The target is a bacterial DUF1638 domain-containing protein.

Target sequence: MTESGPCPPTLVVCSVFAAEVEALWQIHWPALRIRVVRSMLHVCPARLGEQLEAIVEEERRSGRGVVLVYGDCYVGMRQLAAQPGVVLTKGANCAELLLGRERYRRDARDGAYFLLPEWAQRGERFFAHELGLDRANARGLMGDLHRLIVYLDTGMLPVPQEKLRAIADYCGLPWESRATPLDCLHSAISEALGRLDESVIAG

Starting nanobody (both chains are numbered sequentially): QVQLVESGGGLVRTGGSLRLSCAASGSINRDHVFKWYRQAPGLQREWIATIIGGDRAKYASSVEGRFTGSRENEETVYLYLNNLEPEDTAVYYCEVLNIRRGLFYWGQGTQVTVSS

A model of the two together, with the target as the first chain:
Amino acid sequence: MTESGPCPPTLVVCSVFAAEVEALWQIHWPALRIRVVRSMLHVCPARLGEQLEAIVEEERRSGRGVVLVYGDCYVGMRQLAAQPGVVLTKGANCAELLLGRERYRRDARDGAYFLLPEWAQRGERFFAHELGLDRANARGLMGDLHRLIVYLDTGMLPVPQEKLRAIADYCGLPWESRATPLDCLHSAISEALGRLDESVIAG
Amino acid sequence: QVQLVESGGGLVRTGGSLRLSCAASGSINRDHVFKWYRQAPGLQREWIATIIGGDRAKYASSVEGRFTGSRENEETVYLYLNNLEPEDTAVYYCEVLNIRRGLFYWGQGTQVTVSS
Repeated sequence: MTESGPCPPTLVVCSVFAAEVEALWQIHWPALRIRVVRSMLHVCPARLGEQLEAIVEEERRSGRGVVLVYGDCYVGMRQLAAQPGVVLTKGANCAELLLGRERYRRDARDGAYFLLPEWAQRGERFFAHELGLDRANARGLMGDLHRLIVYLDTGMLPVPQEKLRAIADYCGLPWESRATPLDCLHSAISEALGRLDESVIAG
Repeated sequence: QVQLVESGGGLVRTGGSLRLSCAASGSINRDHVFKWYRQAPGLQREWIATIIGGDRAKYASSVEGRFTGSRENEETVYLYLNNLEPEDTAVYYCEVLNIRRGLFYWGQGTQVTVSS
């Protein structure tokens, strides 16, 4: 039976950290809806935009608010989030959402390439297939832009040692694992939910 | 400041089943997530499962389809071990992780022995 009352908002989440967001959701916001969208790092940003726009339209038509748990991932993201009842988490990308601004900026300045758990599970195929980089091109590009691969160990899954070694060899870079507690991600989602409530009231 | 007590281990024959329990006490709260590991003699500790919440869990490929984890409440999780093989003989440990602070605690373990 359907009960009367305000419709709970929907969290729209990139699959890249779905396990982390689902854990926070079940613990802190179990009444919310959650929708997971496949990570689209290697696909055209227009396809990401089309999927997010369709999801947002569907949720808005149903009277639900939306929190996009995303960075500024395609050119239309800000315009999508400007709609009434839609809020985007603050952060440049998924790594910043996990690490927080200060740690993200420091580690990036030190040459880190941030590798999220879902990407690491794909091993070297992440670079070959999802990013379309053969070994020589990966080594050239990664060596020019970065000094090390930093795996973001959220504790949700074991550190995939063998796959990380394969990725590091494929890219010609050293790697290390860094503990990544979820307090920054929790805060980013909480802040966005707060803005959503204010937006709904004002609108 | 969390204490963990595993229980339910024992001796079973190949093909048998066991239910392991992990009970947490102390400064447990809703940010704590449970994980299962095992360690066979002379081997490194192997991750088996992460209990994400409710009936959601992730499993290592070595046990997928045979082991099932569940969470009864904030303080108690189970691991159901089915179709056990001699290779499953190990001390089984639970770990609790505060996912927001990154703090973790281990139990003392419970022995599982699978005879041929």

All structures and outcomes here are computed, not measured, so real binding may differ.

## Candidate 1: position 102

Problem: What does G102N do in the nanobody's CDR3?

Solution: It comes out behind in the prediction, so the starting sequence remains the working design. Gly102 only grazes the target's Pro181, yet with asparagine the complex cannot be placed reliably. The loop may need glycine's flexibility.

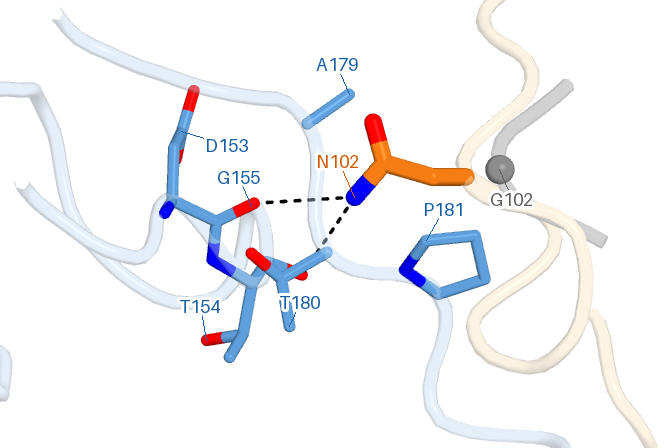
G102N near target Thr154, Gly155 and Pro181, with the old side chain gray, the new one orange and target residues blue. Dashes in these pictures mark polar contacts in a single prediction; the text goes by what most predictions agree on, which may be fewer bonds.

## Candidate 2: positions 53 and 58

Problem: How do G53S and K58I fare together in CDR2?

Solution: The pair is a better predicted binder and becomes the working design. Ser53 hydrogen-bonds to the target's Gln26, as the glycine backbone did. Ile58 rests against the target's Leu157, a hydrophobic neighbor that lysine hardly reached. The binder's Arg100 stops packing against target Asp183. Neither edit can be credited alone.

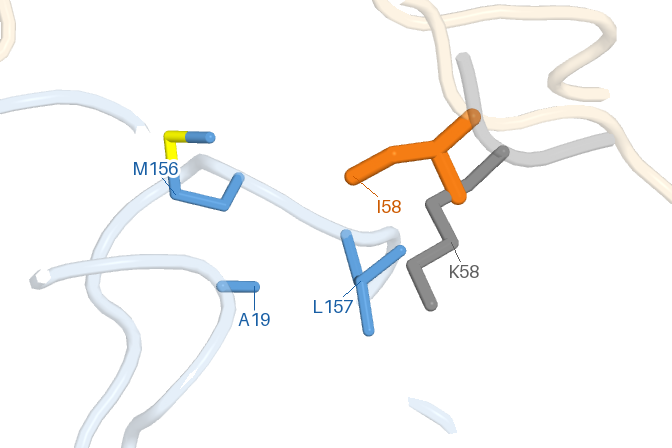
K58I beside target Ala19, Met156 and Leu157.

## Candidate 3: position 97

Problem: Does L97H suit CDR3?

Solution: It is expected to be a weaker binder. Leu97 lies against Gly155 in a target loop, whereas histidine merely brushes Thr154 and Gly155. A flat, polar ring probably fits this surface less snugly.

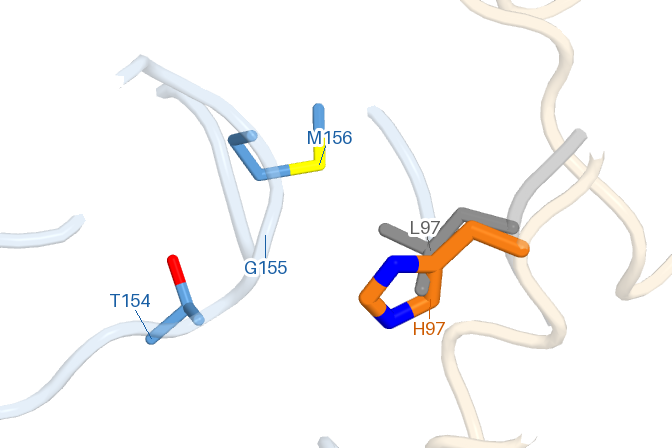
L97H near target Thr154, Gly155 and Met156.

## Candidate 4: position 100

Problem: What follows from R100N in CDR3?

Solution: The design falls far behind in the prediction. Arg100 makes a backbone-to-backbone hydrogen bond with the target's Asp183, and both packs against and hydrogen-bonds to His186 on the same helix. Asparagine yields no dependable pose, perhaps because it lacks arginine's reach.

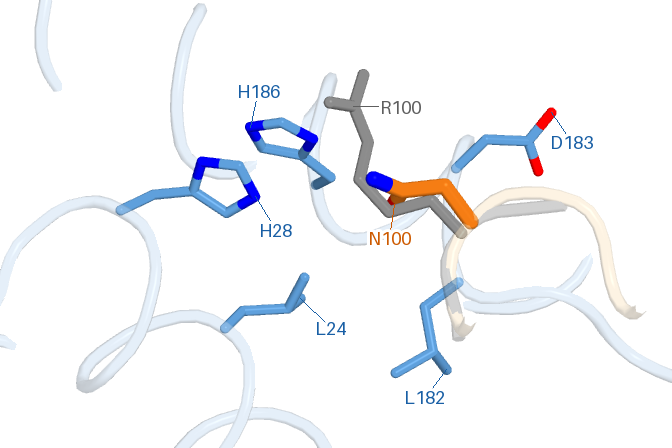
R100N near target Asp183 and His186.

## Candidate 5: position 100

Problem: And R100H, which puts a ring there?

Solution: This is a much poorer predicted binder, with no trustworthy pose. Histidine can form hydrogen bonds, but it is shorter than arginine and usually uncharged, so it may not reproduce the contacts with the target's His186.

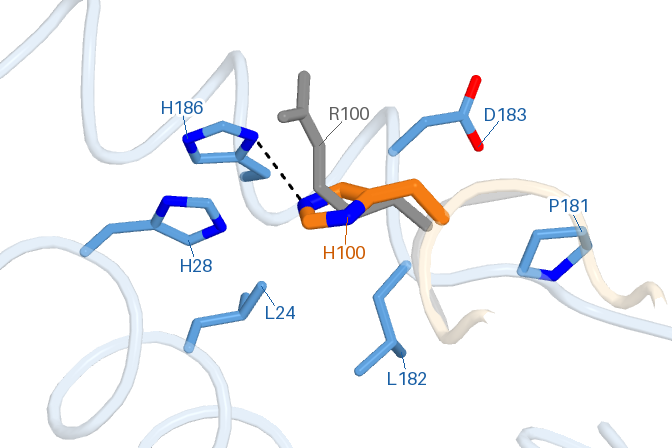
R100H near target Leu182, Asp183 and His186.

## Candidate 6: position 101

Problem: What about R101T, next along CDR3?

Solution: The prediction is about level, and the edit is not kept. Arginine and threonine both only skim the target's Pro181, suggesting that this side chain contributes little. The binder's Ser53 loses its hydrogen bond to target Gln26 at no evident cost.

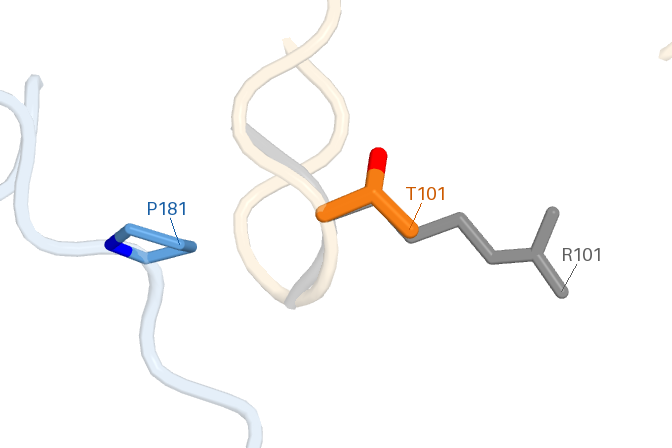
R101T beside target Pro181.

## Candidate 7: position 100

Problem: How does R100F compare with the working design?

Solution: It comes out behind in the prediction, though by less than asparagine or histidine. Phenylalanine holds a pose, nestling against the target's Leu24, His28, Leu182, Asp183 and His186, but arginine's hydrogen bonds are gone. Bulk seems to replace only part of what arginine supplies.

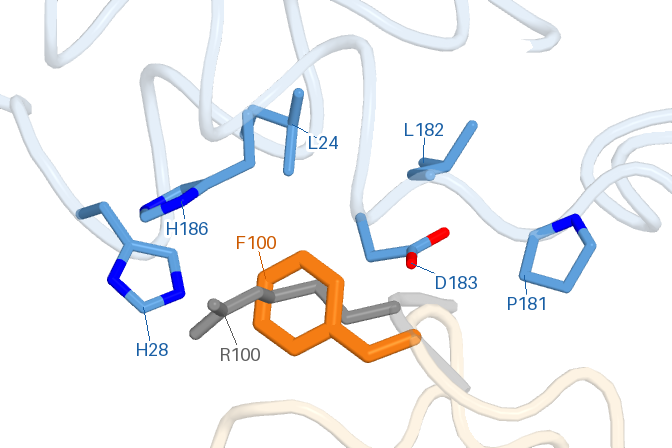
R100F among target Leu24, His28, Leu182, Asp183 and His186.

## Candidate 8: positions 35 and 100

Problem: What happens with K35N in CDR1 plus R100V in CDR3?

Solution: A far weaker binder is expected, and its placement is uncertain. Lys35 had hydrogen-bonded to the backbone of the target's Gly155, while Arg100 held Asp183 and His186. Both replacements are shorter and may fall short of those partners, but their effects cannot be separated.

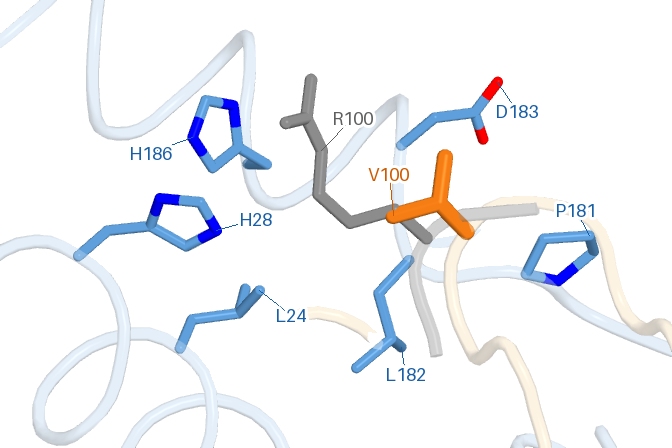
R100V near target Asp183 and His186, overlaid on the working design's pose.

## Candidate 9: positions 31 and 100

Problem: Where do D31F in CDR1 and R100A in CDR3 leave the design?

Solution: They leave it far behind in the prediction, without a reliable pose. Phenylalanine's side chain cannot make Asp31's hydrogen bond to the target's His28, and alanine removes most of the side chain that met His186. Either change could be responsible.

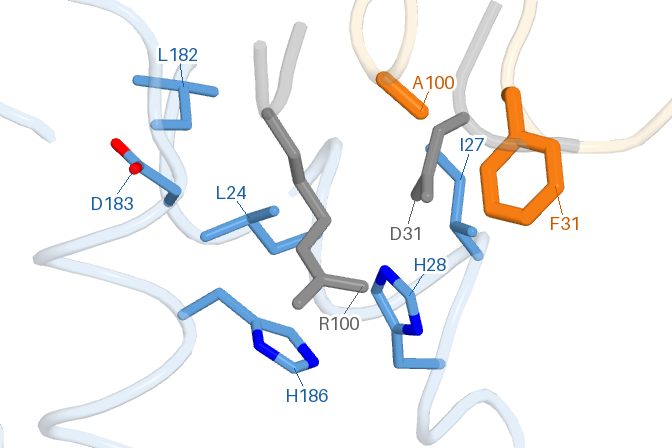
R100A and D31F near target Ile27, His28, Asp183 and His186.

## Candidate 10: positions 30 and 100

Problem: What if R30M in CDR1 accompanies R100N?

Solution: The result is a much poorer predicted binder with no settled pose. Arg30 had leaned on the target's Ile27 and hydrogen-bonded to its backbone, a bond methionine's side chain cannot donate. R100N fares similarly alone, so the effect of R30M stays unclear.

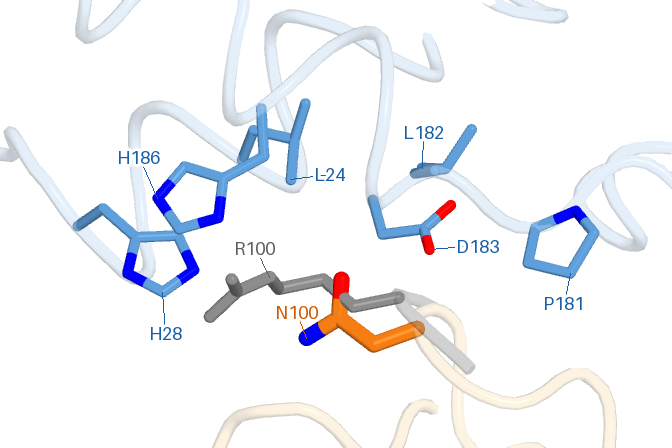
R100N near target Leu24, Asp183 and His186.

## Candidate 11: positions 31 and 97

Problem: How does D31R in CDR1 combine with L97I in CDR3?

Solution: The pair is expected to bind far more weakly, and no credible pose emerges. Arginine reverses the charge of the residue that hydrogen-bonded to the target's His28. Isoleucine branches closer to the backbone than leucine, which could spoil the fit against target Gly155. The blame cannot be divided.

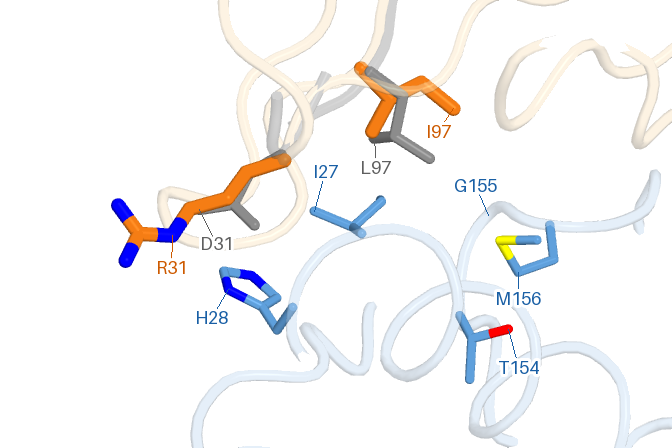
D31R and L97I near target His28 and Gly155, overlaid on the working design's pose.

## Candidate 12: positions 56 and 101

Problem: What comes of R56N in CDR2 with R101G in CDR3?

Solution: Predicted binding barely moves, and neither edit is kept. Asn56 lies against the target's Gln26 as arginine did, and Gly101 still only grazes target Pro181. The binder's Arg100 loses its backbone bond to target Asp183, so that bond alone may not explain its importance.

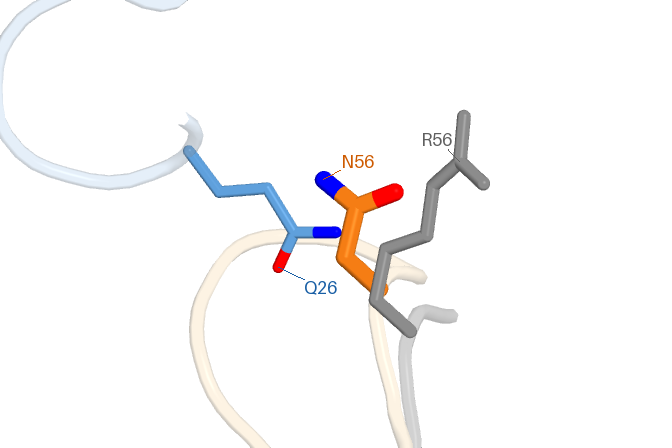
R56N beside target Gln26.

## Candidate 13: position 56

Problem: Does reversing a charge with R56D matter?

Solution: It draws roughly even in the prediction and is set aside. Aspartate also sits against the target's Gln26, while the binder's Ser53 loses its hydrogen bond to that residue. Charge appears to count for little at position 56.

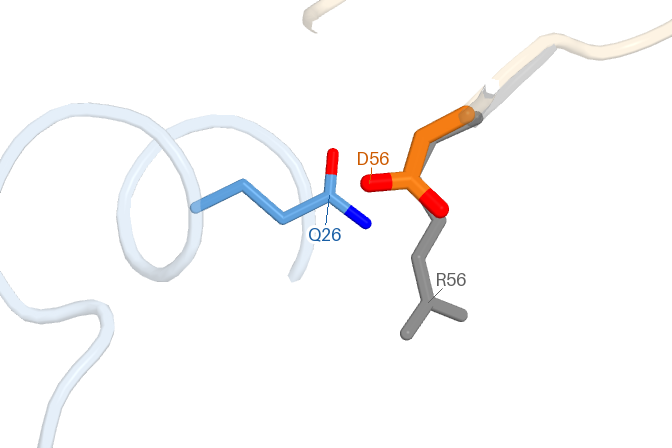
R56D beside target Gln26.

## Candidate 14: position 52

Problem: What is the effect of I52E in CDR2?

Solution: It makes a far poorer predicted binder that cannot be positioned with confidence. Ile52 sits against the target's Ala23 and Met156, between a helix and a loop. Burying a charge among these nonpolar side chains is probably costly.

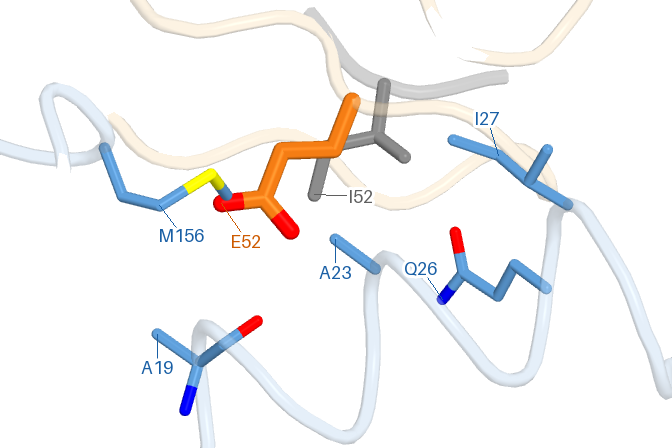
I52E near target Ala23, Ile27 and Met156, overlaid on the working design's pose.

## Candidate 15: position 56

Problem: How does R56F perform in CDR2?

Solution: It comes out far ahead in the prediction and becomes the working design. Arginine packed only against the target's Gln26, while phenylalanine covers Glu22 too. These residues lie one helical turn apart, and their carbon stems plausibly support a broad nonpolar ring. Elsewhere in the binder, Arg100 regains its packing against target Asp183, and Ser53 gives up its bond to Gln26.

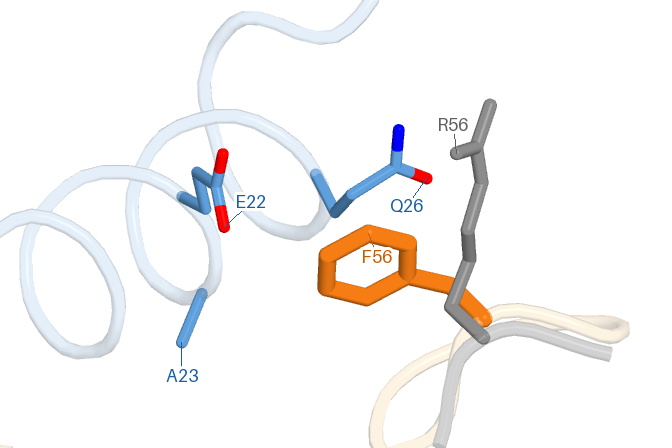
R56F beside target Glu22, Ala23 and Gln26.

## Candidate 16: position 56

Problem: What does swapping rings with F56H do?

Solution: A weaker binder is expected, so phenylalanine stays. Histidine keeps the contact with the target's Gln26 but loses Glu22. Its smaller, more polar ring apparently covers the helix less well.

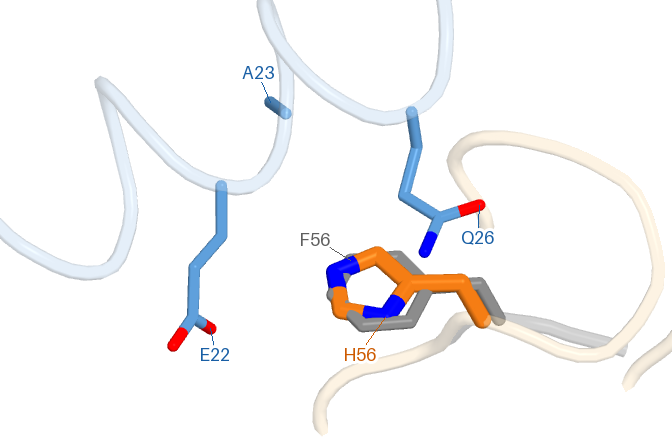
F56H beside target Glu22, Ala23 and Gln26.

## What this target wants

The best design carries G53S, K58I and R56F. It is a far better predicted binder than the start, though its modelled interface is only moderately confident.

Final sequence: QVQLVESGGGLVRTGGSLRLSCAASGSINRDHVFKWYRQAPGLQREWIATIISGDFAIYASSVEGRFTGSRENEETVYLYLNNLEPEDTAVYYCEVLNIRRGLFYWGQGTQVTVSS

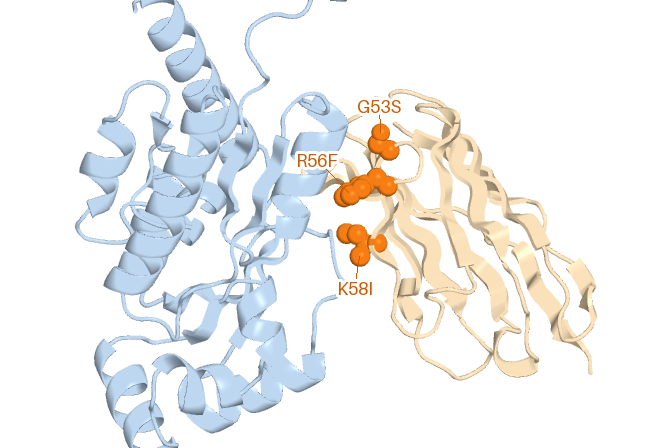
The final complex, with the target pale blue, the binder pale orange and side chains that differ from the start as orange spheres.

In CDR2, the predictions favor a large nonpolar ring at position 56, over the target's Glu22 and Gln26, and hydrophobic Ile52 against its Ala23, Ile27 and Met156. Ser53 and Ile58 help as a pair, though neither is a notable contact in the final model. In CDR3, they favor long, hydrogen-bonding Arg100 at the target's Asp183 and His186, Leu97 against its Gly155, and glycine at 102. Position 101 looks tolerant.

The binder's Arg30, Asp31 and Lys35 hydrogen-bond to the target's Ile27, His28 and Gly155 and seem worth keeping, although they were changed only in pairs with other edits. Its Trp47, Thr50 and Ile99 also contact the target's loops but were never varied.

The predictions argue against a negative charge at 52, histidine at 56 or 97, asparagine at 102, and every replacement tried for Arg100.